Researcher: What surface does this nanobody cover on its target, the YfcE family phosphodiesterase from Beduini massiliensis?

The target sequence is MKIIIMSDSHLKNETVMAIIAHYPDADCYIHCGDVGKPMDQAGIPNFYIVKGNNDYSDFPKELLLTIDHKQFFITHGDPYQVDLGLNELYHTAQQKQADYVLYGHTHHPNQQVINSITFINPGSVAFPRGGQIFVPCYCVLEDDTCHFFHAKTFENIDHLFEPKKRVSLFKRLFGK

The starting binder is EVQLVESGGGLVQAGGSLRLSCVASGITISGRAMAWYRQPPGNERDWVATIAGDRIRYADSVKGRFTVSRDNAKNTLYLQMNSLEPEDTATYYCWDSIDDIWGQGTLVTVSS

Backbone model:
């Protein structure tokens, strides 16, 4: 199963459509909120959008989907104060018996597992926020593994999540 | 300076055909995600088609009638429009993902 996960596009519907076009054979497309304007979902099967704090469109506030026998809890995350951490979101995810939690809001791409629940934030396809991962991005969940991609070039960017290699002082002083 | 310039619009009878061109300068379009959008009079811009690499997706309203193609040697994106209907009347815009730029548009008028 292949799921394309996007978020926080903030009026850049064209970027969302370009990502969807790049993956014509995906089983599902999920947008975790803050589209910022209407988005035409007609003609795109299995395209789900949840409402973010900057959305006025009639998107559902959250979704609970069963995909490949796994429970996906999808929310923008703002109702659960995800800027402060995942504690509230985790509590709700447990009550919903979720296997996956897909959220947004922070514009920070992240993947972590807490007590067998996988939390995925795809970042922002349009407006990344500061930190180590400062590129517009989305993720692809395939075979229980989430991989991150640059929203405009579609290049894999998983390497940006690795710890930076330390260069010895000796190498820096003497060039390469 | 990065520019996209659309051309090929005009007046055509229902059932007719037109080919639109989008010539890019200041960028190389090869491999880029690009799209055609249209704005009917008095309405918002509507998605028509997107090309991303070798993959193309079309809006349901144009599937089977419109074809997107790309000529990398001429740095030009095309929209071949066949079996035109009055509802296809709009200003057609070209868009580039990486630089997030639009052309000025070319007007297509389909008369009944």
């Amino acid at each position: 199963m292949k799921i394309i996960i996007m978020s926080d596009s903030h009026l850049k519907n064209e970027t969302v459509m370009a990502i969807i076009a790049h993956y014509p054979d995906a089983d599902c497309y999920i947008h975790c909120g803050d589209v910022g304007k209407p988005m035409d979902q007609a003609g795109i099967p299995n395209f789900y959008i949840v409402k973010g704090n900057n959305d006025y469109s009639d998107f559902p506030k959250e979704l609970l989907l069963t995909i490949d026998h796994k429970q996906f809890f999808i929310t923008h995350g703002d109702p659960y104060q995800v800027d402060l951490g995942l504690n509230e979101l985790y509590h709700t995810a447990q009550q919903k018996q979720a296997d996956y939690v897909l959220y947004g809001h922070t514009h920070h791409p992240n993947q972590q597992v807490i007590n067998s629940i996988t939390f995925i934030n795809p970042g922002s396809v349009a407006f990344p926020r500061g930190g180590q991962i400062f590129v517009p991005c989305y993720c692809v969940l395939e075979d229980d593994t989430c991989h991150f991609f640059h929203a405009k070039t579609f290049e894999n960017i998983d390497h940006l999540f690795e710890p930076k290699k330390r260069v010895s002082l000796f190498k820096r002083l003497f060039g390469k | 300076e990065v520019q996209l310039v659309e051309s090929g619009g005009g007046l055509v009878q229902a059932g007719g055909s037109l080919r639109l061109s989008c010539v890019a300068s200041g960028i190389t379009i090869s491999g880029r995600a690009m799209a055609w959008y249209r704005q009917p009079p008095g309405n918002e811009r509507d998605w028509v088609a997107t090309i991303a690499g070798d993959r193309i997706r079309y809006a349901d309203s144009v599937k089977g009638r419109f074809t997107v193609s790309r000529d990398n040697a001429k740095n030009t994106l095309y929209l071949q429009m066949n079996s035109l209907e009055p509802e296809d009347t709009a200003t057609y815009y070209c868009w580039d993902s990486i630089d997030d730029i639009w052309g000025q548009g070319t007007l297509v008028t389909v008369s009944s």

Modeller: It covers the helical stretch from target Glu14 to His22, along with nearby loop residues such as Lys12, Pro24, Lys152 and Phe154. Numbering is sequential along each chain, with no antibody scheme. All structures and outcomes here are predicted by a model, not measured in experiments.

Researcher: Binder Arg57, in CDR2, rests against target Ile20 and Ala21 and hydrogen-bonds to Tyr29. What does Arg57→Lys do?

Modeller: The mutant scores far below the starting design and has no reliable placement on the target. Lysine keeps the charge, so a positive charge alone is apparently not what this position needs.

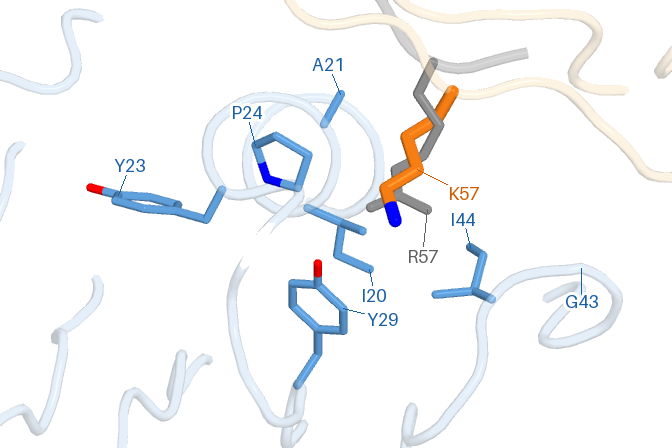
Binder Arg57→Lys is shown near target Ile20, Ala21 and Tyr29, with the old side chain gray, the new one orange and target residues blue. In every panel, a dashed line is a polar contact in that particular model; only those that persist from model to model count as bonds in the text.

Researcher: In CDR3, binder Ser97 only grazes target Lys152. How does Ser97→Leu fare?

Modeller: It underperforms the start in silico by a wide margin. No convincing complex emerges, so there are no new contacts to explain the loss.

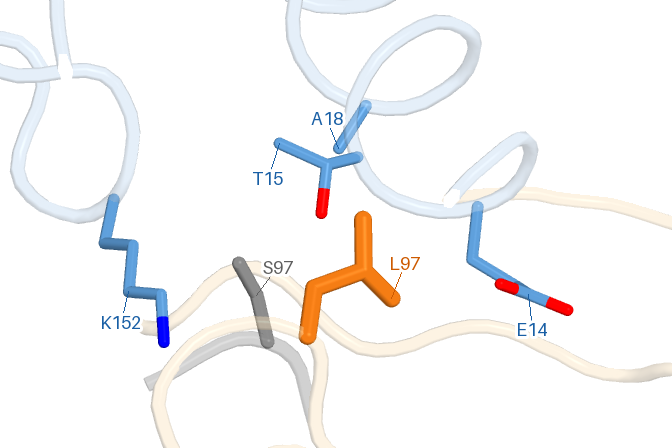
Binder Ser97→Leu is overlaid on the earlier design's pose beside target Thr15, Ala18 and Lys152.

Researcher: What about Arg57→Thr, replacing the binder arginine that reaches target Ile20, Ala21 and Tyr29?

Modeller: That is computed to be strongly unfavorable, and the start remains the current lead. The binding arrangement becomes uncertain. Threonine may be too short and polar to cover the nonpolar patch beneath arginine's long stem.

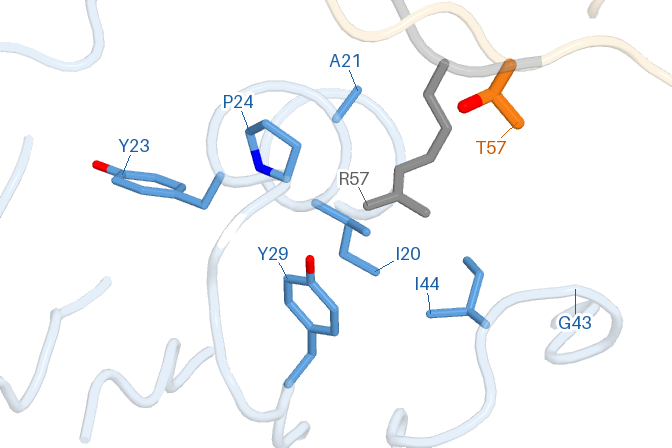
Binder Arg57→Thr appears with target Ile20, Ala21, Tyr29 and Ile44.

Researcher: Binder Ala52, in CDR2, lies against target His22. What happens with Ala52→Ser?

Modeller: It scores above the start and becomes the current lead. Serine keeps the contact with target His22 and adds a hydrogen bond to it, while binder Arg57 gains one to the backbone of target Ile20. The hydroxyl probably helps by giving the histidine a partner with little extra bulk.

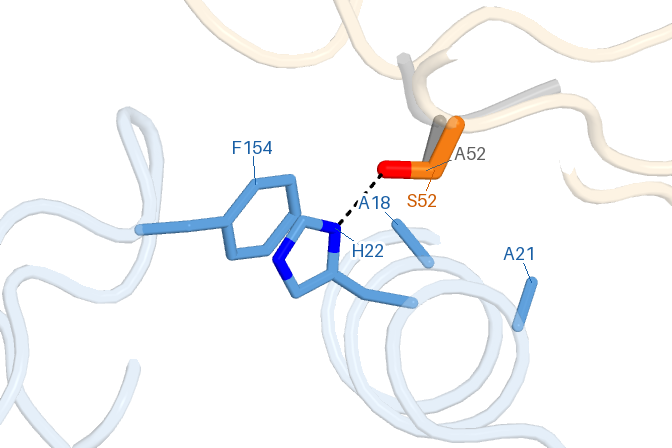
Binder Ala52→Ser is drawn beside target Ala21, His22 and Phe154.

Researcher: In CDR3, binder Ser97 brushes target Lys152, and binder Ile98 leans on that lysine. What comes of Ser97→Glu with Ile98→Val?

Modeller: This mutant is expected to be a much weaker binder than the current lead. Glutamate could in principle pair with lysine, but no dependable bound structure is predicted, and the two mutations' effects cannot be separated.

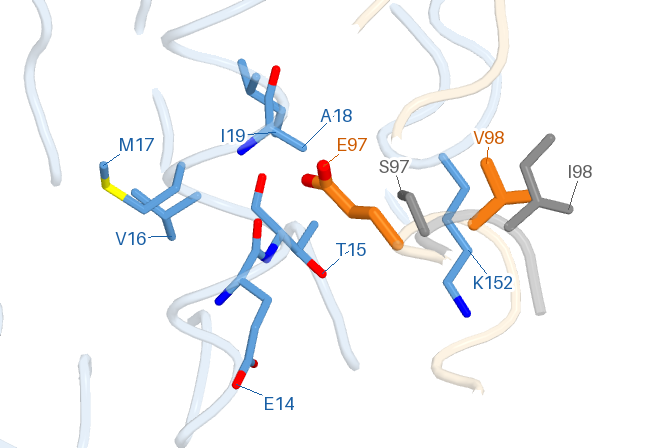
Binder Ser97→Glu and Ile98→Val are superimposed on the earlier pose near target Glu14, Ala18 and Lys152.

Researcher: Binder Trp95, also in CDR3, contacts target Glu14 and Ala18, while binder Ser97 skims target Lys152. How about Trp95→Phe with Ser97→Val?

Modeller: The pair scores below the current lead. Binder Phe95 keeps target Glu14 but loses Ala18. Binder Val97 picks up that alanine and forms a backbone hydrogen bond to target Lys152, and binder Asp100 switches its salt bridge from target Lys12 to Lys152. The smaller ring or the shifted bridge may outweigh the gains, though neither mutation is tested alone.

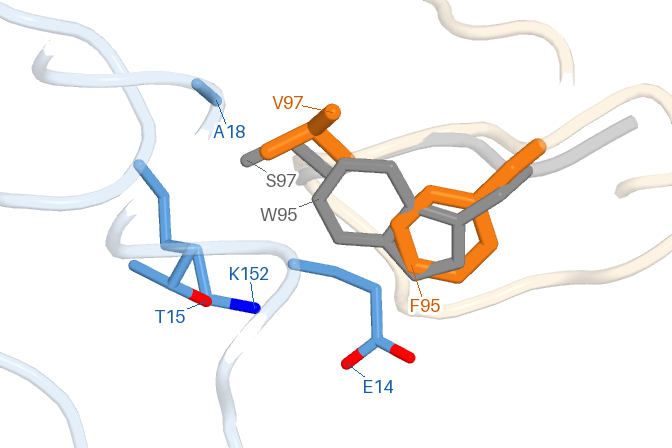
Binder Trp95→Phe and Ser97→Val are shown with target Glu14, Thr15, Ala18 and Lys152.

Researcher: With Ser52 in place, binder Ser97 still has only a glancing contact with target Lys152. What does Ser97→Leu do in this background?

Modeller: It is computed to be far less favorable than the current lead. Again the binder has no well-defined position, so Ser52 is evidently not enough to accommodate this leucine.

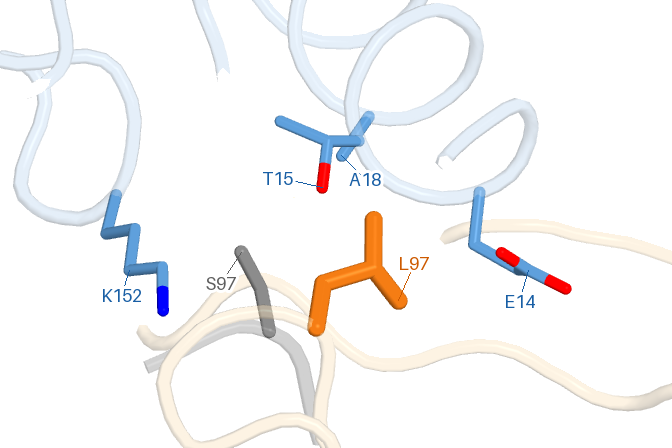
Binder Ser97→Leu is placed on the earlier pose among target Glu14, Thr15, Ala18 and Lys152.

Researcher: Binder Arg55, in CDR2, lies along target His22 and Pro24 and hydrogen-bonds to the His22 backbone. What follows from Arg55→Asp?

Modeller: Much weaker binding is expected, with no trustworthy docked arrangement. A negative charge may sit poorly at this end of the target helix, where backbone carbonyls tend to be exposed.

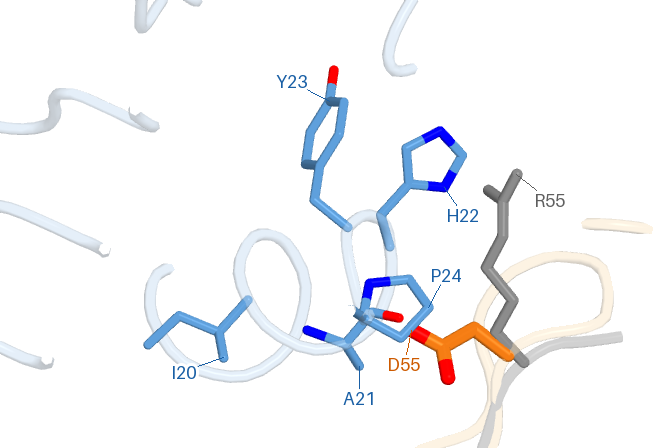
Binder Arg55→Asp is overlaid on the earlier pose near target Ala21, His22 and Pro24.

Researcher: And Arg55→Asn, replacing the same binder arginine at target His22 and Pro24?

Modeller: This mutant outperforms the current lead in silico and takes its place. Binder Asn55 touches only target Pro24. Binder Ser52 gains contact with target Ala21, while binder Arg57 loses its bond to the target Ile20 backbone. Those contacts do not clearly explain the gain, but a compact, neutral amide may suit the helix end better than either charged group.

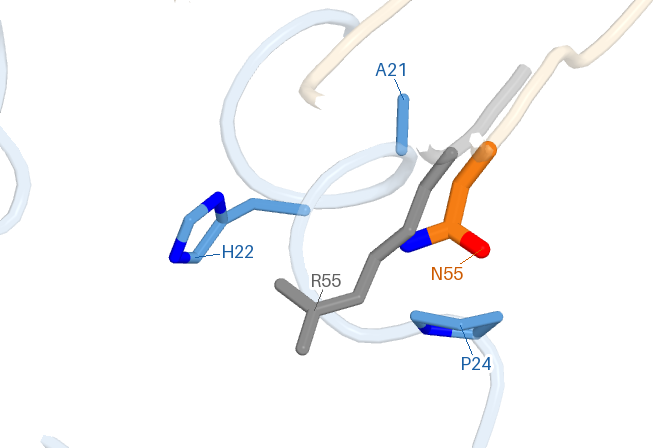
Binder Arg55→Asn appears beside target Ala21, His22 and Pro24.

Researcher: Binder Thr50, in CDR2, sits over target Ala18 and Ala21, and binder Ile98 now scarcely reaches target Lys152. What about Thr50→Ile with Ile98→Pro?

Modeller: Together they score far below the current lead. Binder Ile50 keeps both alanines and adds target Met17, binder Pro98 only grazes target Lys152, and binder Ser52 loses target Ala21. Isoleucine might crowd the helix, or proline might constrain CDR3, but the pair leaves the cause open.

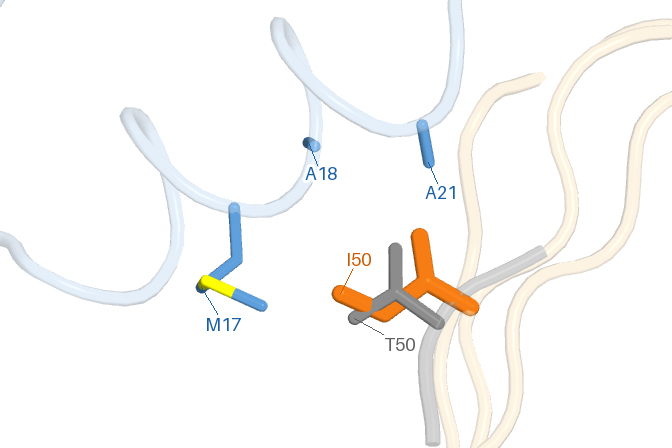
Binder Thr50→Ile is drawn with target Met17, Ala18 and Ala21.

Researcher: Binder Ser97 now lightly contacts target Ala18, Ala151 and Lys152. How does Ser97→Asp compare?

Modeller: It heavily underperforms the current lead in silico, and the complex is no longer well defined. As with the glutamate mutant, an acid may be costly in this partly nonpolar spot near target Glu14.

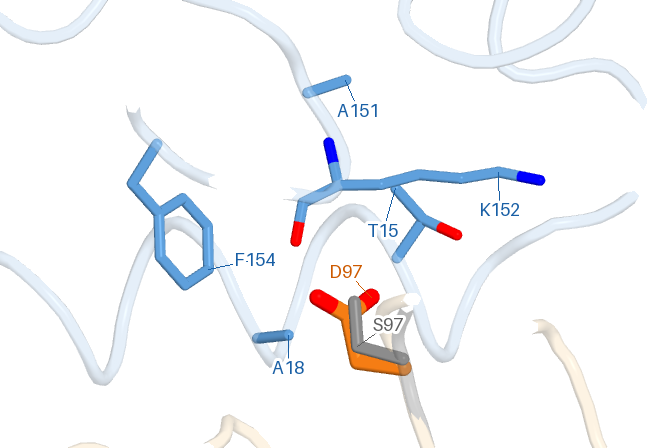
Binder Ser97→Asp is superimposed on the earlier pose beside target Ala18, Ala151 and Lys152.

Researcher: Binder Ser52 touches target Ala21 and His22, hydrogen-bonding to the latter. What does Ser52→Gln give?

Modeller: The mutation is computed to be highly unfavorable, leaving the binder's position unresolved. Glutamine can form hydrogen bonds too, but is probably too long for a site this close to the helix.

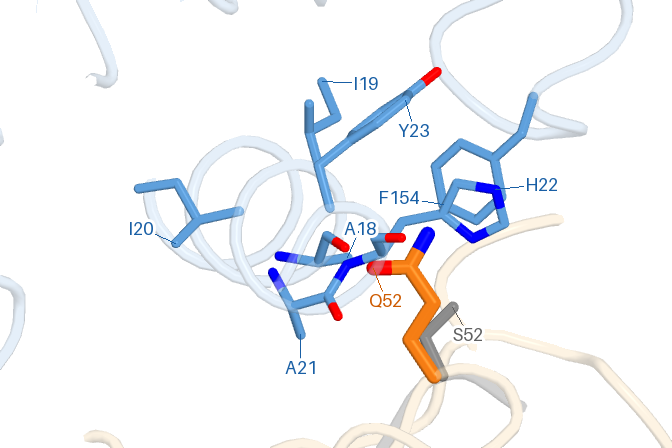
Binder Ser52→Gln is placed on the earlier pose near target Ala21, His22 and Phe154.

Researcher: Binder Arg57 still covers target Ile20 and Ala21 and bonds to Tyr29. What happens with Arg57→Leu?

Modeller: The mutant is expected to be a stronger binder and becomes the current lead. Leucine keeps target Ile20 and Ala21 without the Tyr29 bond. Binder Trp47 gains contact with target Asp40, and binder Asn55 hydrogen-bonds to the backbone of target Ala21. Nonpolar coverage seems to matter more here than charge, although lysine and threonine are only compared in the starting background.

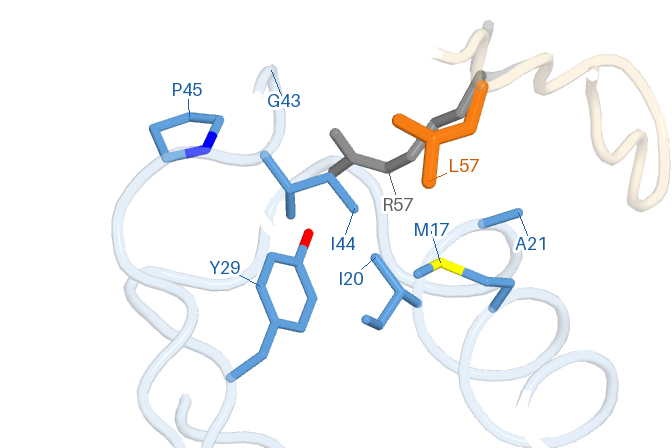
Binder Arg57→Leu is shown among target Ile20, Ala21, Tyr29 and Ile44.

Researcher: In CDR3, binder Ser97 just brushes target Ala18 and Lys152, and binder Asp99 has no consistent target contact. How does Ser97→Leu with Asp99→Tyr fare?

Modeller: It scores above the current lead, and both mutations carry forward. Binder Leu97 nestles against target Thr15, Lys152 and Phe154, with a backbone hydrogen bond to Lys152. Binder Tyr99 finds no lasting partner on the target. Binder Asn55 loses its bond to target Ala21, while binder Asp100 is no longer close to the like-charged target Glu14.

Leucine alone scores poorly in two earlier backgrounds, so context seems decisive. Tyr99 may reshape the loop or ease its negative charge, or the intervening CDR2 mutations may seat the binder differently. Neither new mutation can take sole credit.

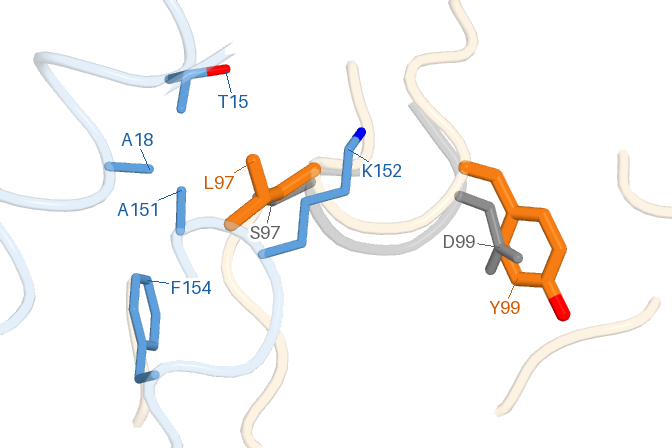
Binder Ser97→Leu and Asp99→Tyr appear with target Thr15, Lys152 and Phe154.

Researcher: Binder Asp100, in CDR3, forms a salt bridge with target Lys12. What is the effect of Asp100→Lys?

Modeller: The mutant scores far below the current lead, with no credible bound orientation. Reversing the charge likely turns attraction to target Lys12 into repulsion.

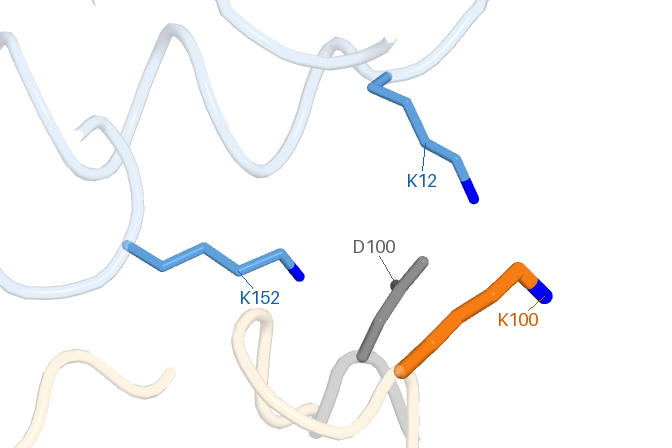
Binder Asp100→Lys is overlaid on the earlier pose near target Lys12 and Lys152.

Researcher: Binder Ser52 retains its contacts with target Ala21 and His22, including the hydrogen bond. What about Ser52→Thr?

Modeller: It scores about level with the current lead, so serine stays. Threonine preserves both contacts and the bond, although binder Leu57 loses a contact with target Ile44. The site appears to tolerate an extra methyl group without benefiting from it.

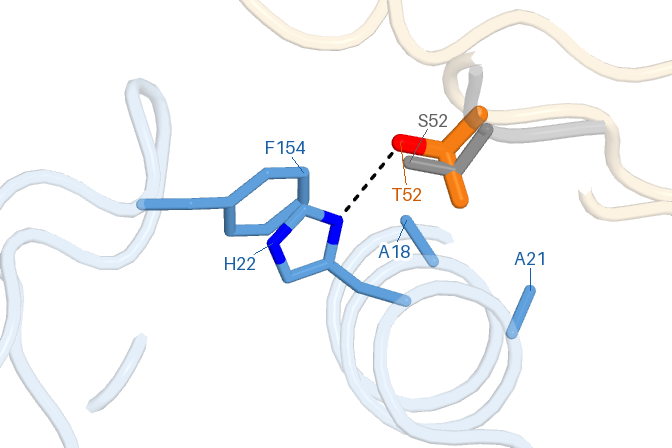
Binder Ser52→Thr is drawn beside target Ala18, Ala21 and His22.

Researcher: Which design is best overall?

Modeller: The one carrying Ala52→Ser, Arg55→Asn, Arg57→Leu, Ser97→Leu and Asp99→Tyr. It scores far above the start, and its interface is predicted with confidence.

Its sequence is EVQLVESGGGLVQAGGSLRLSCVASGITISGRAMAWYRQPPGNERDWVATISGDNILYADSVKGRFTVSRDNAKNTLYLQMNSLEPEDTATYYCWDLIYDIWGQGTLVTVSS

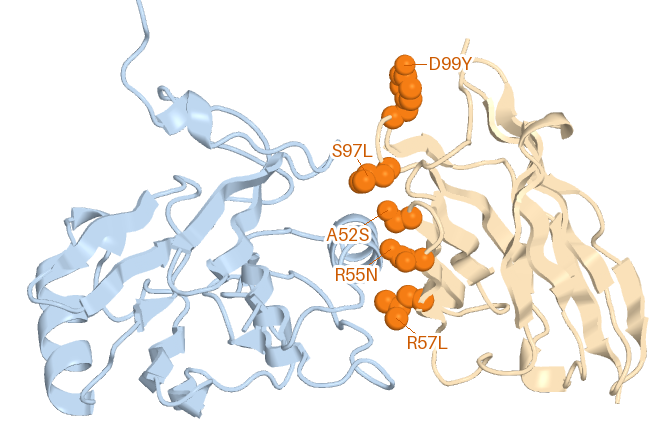
The whole final complex shows the target in pale blue and the binder in pale orange, with side chains that differ from the start as orange spheres.

Researcher: What does this target want from a binder?

Modeller: In CDR2, the predictions favor a small hydroxyl side chain at binder position 52 to bond with target His22, a neutral amide at 55 beside target Pro24, and leucine at 57 over target Ile20, Ala21 and Ile44. In CDR3, they favor an acid at binder position 100 for target Lys12, and leucine at 97 against target Thr15, Lys152 and Phe154. That leucine is supported only alongside Tyr99 and the revised CDR2.

Retained binder residues supply the rest of the modelled interface, though none is varied alone. Tyr37, Trp95 and Trp102 surround target Glu14, and binder Trp47 covers target Met17, Asp40 and Ile44. Binder Thr50 meets target Ala18 and Ala21, while binder Ala33 and Asp60 touch target Phe154 and Ala42, respectively.

On the binder, the predictions argue against acids at 55 or 97, glutamine at 52, lysine or threonine at 57, and lysine at 100. They also disfavor Phe95 with Val97, and Ile50 with Pro98, where added contacts do not bring stronger predicted binding.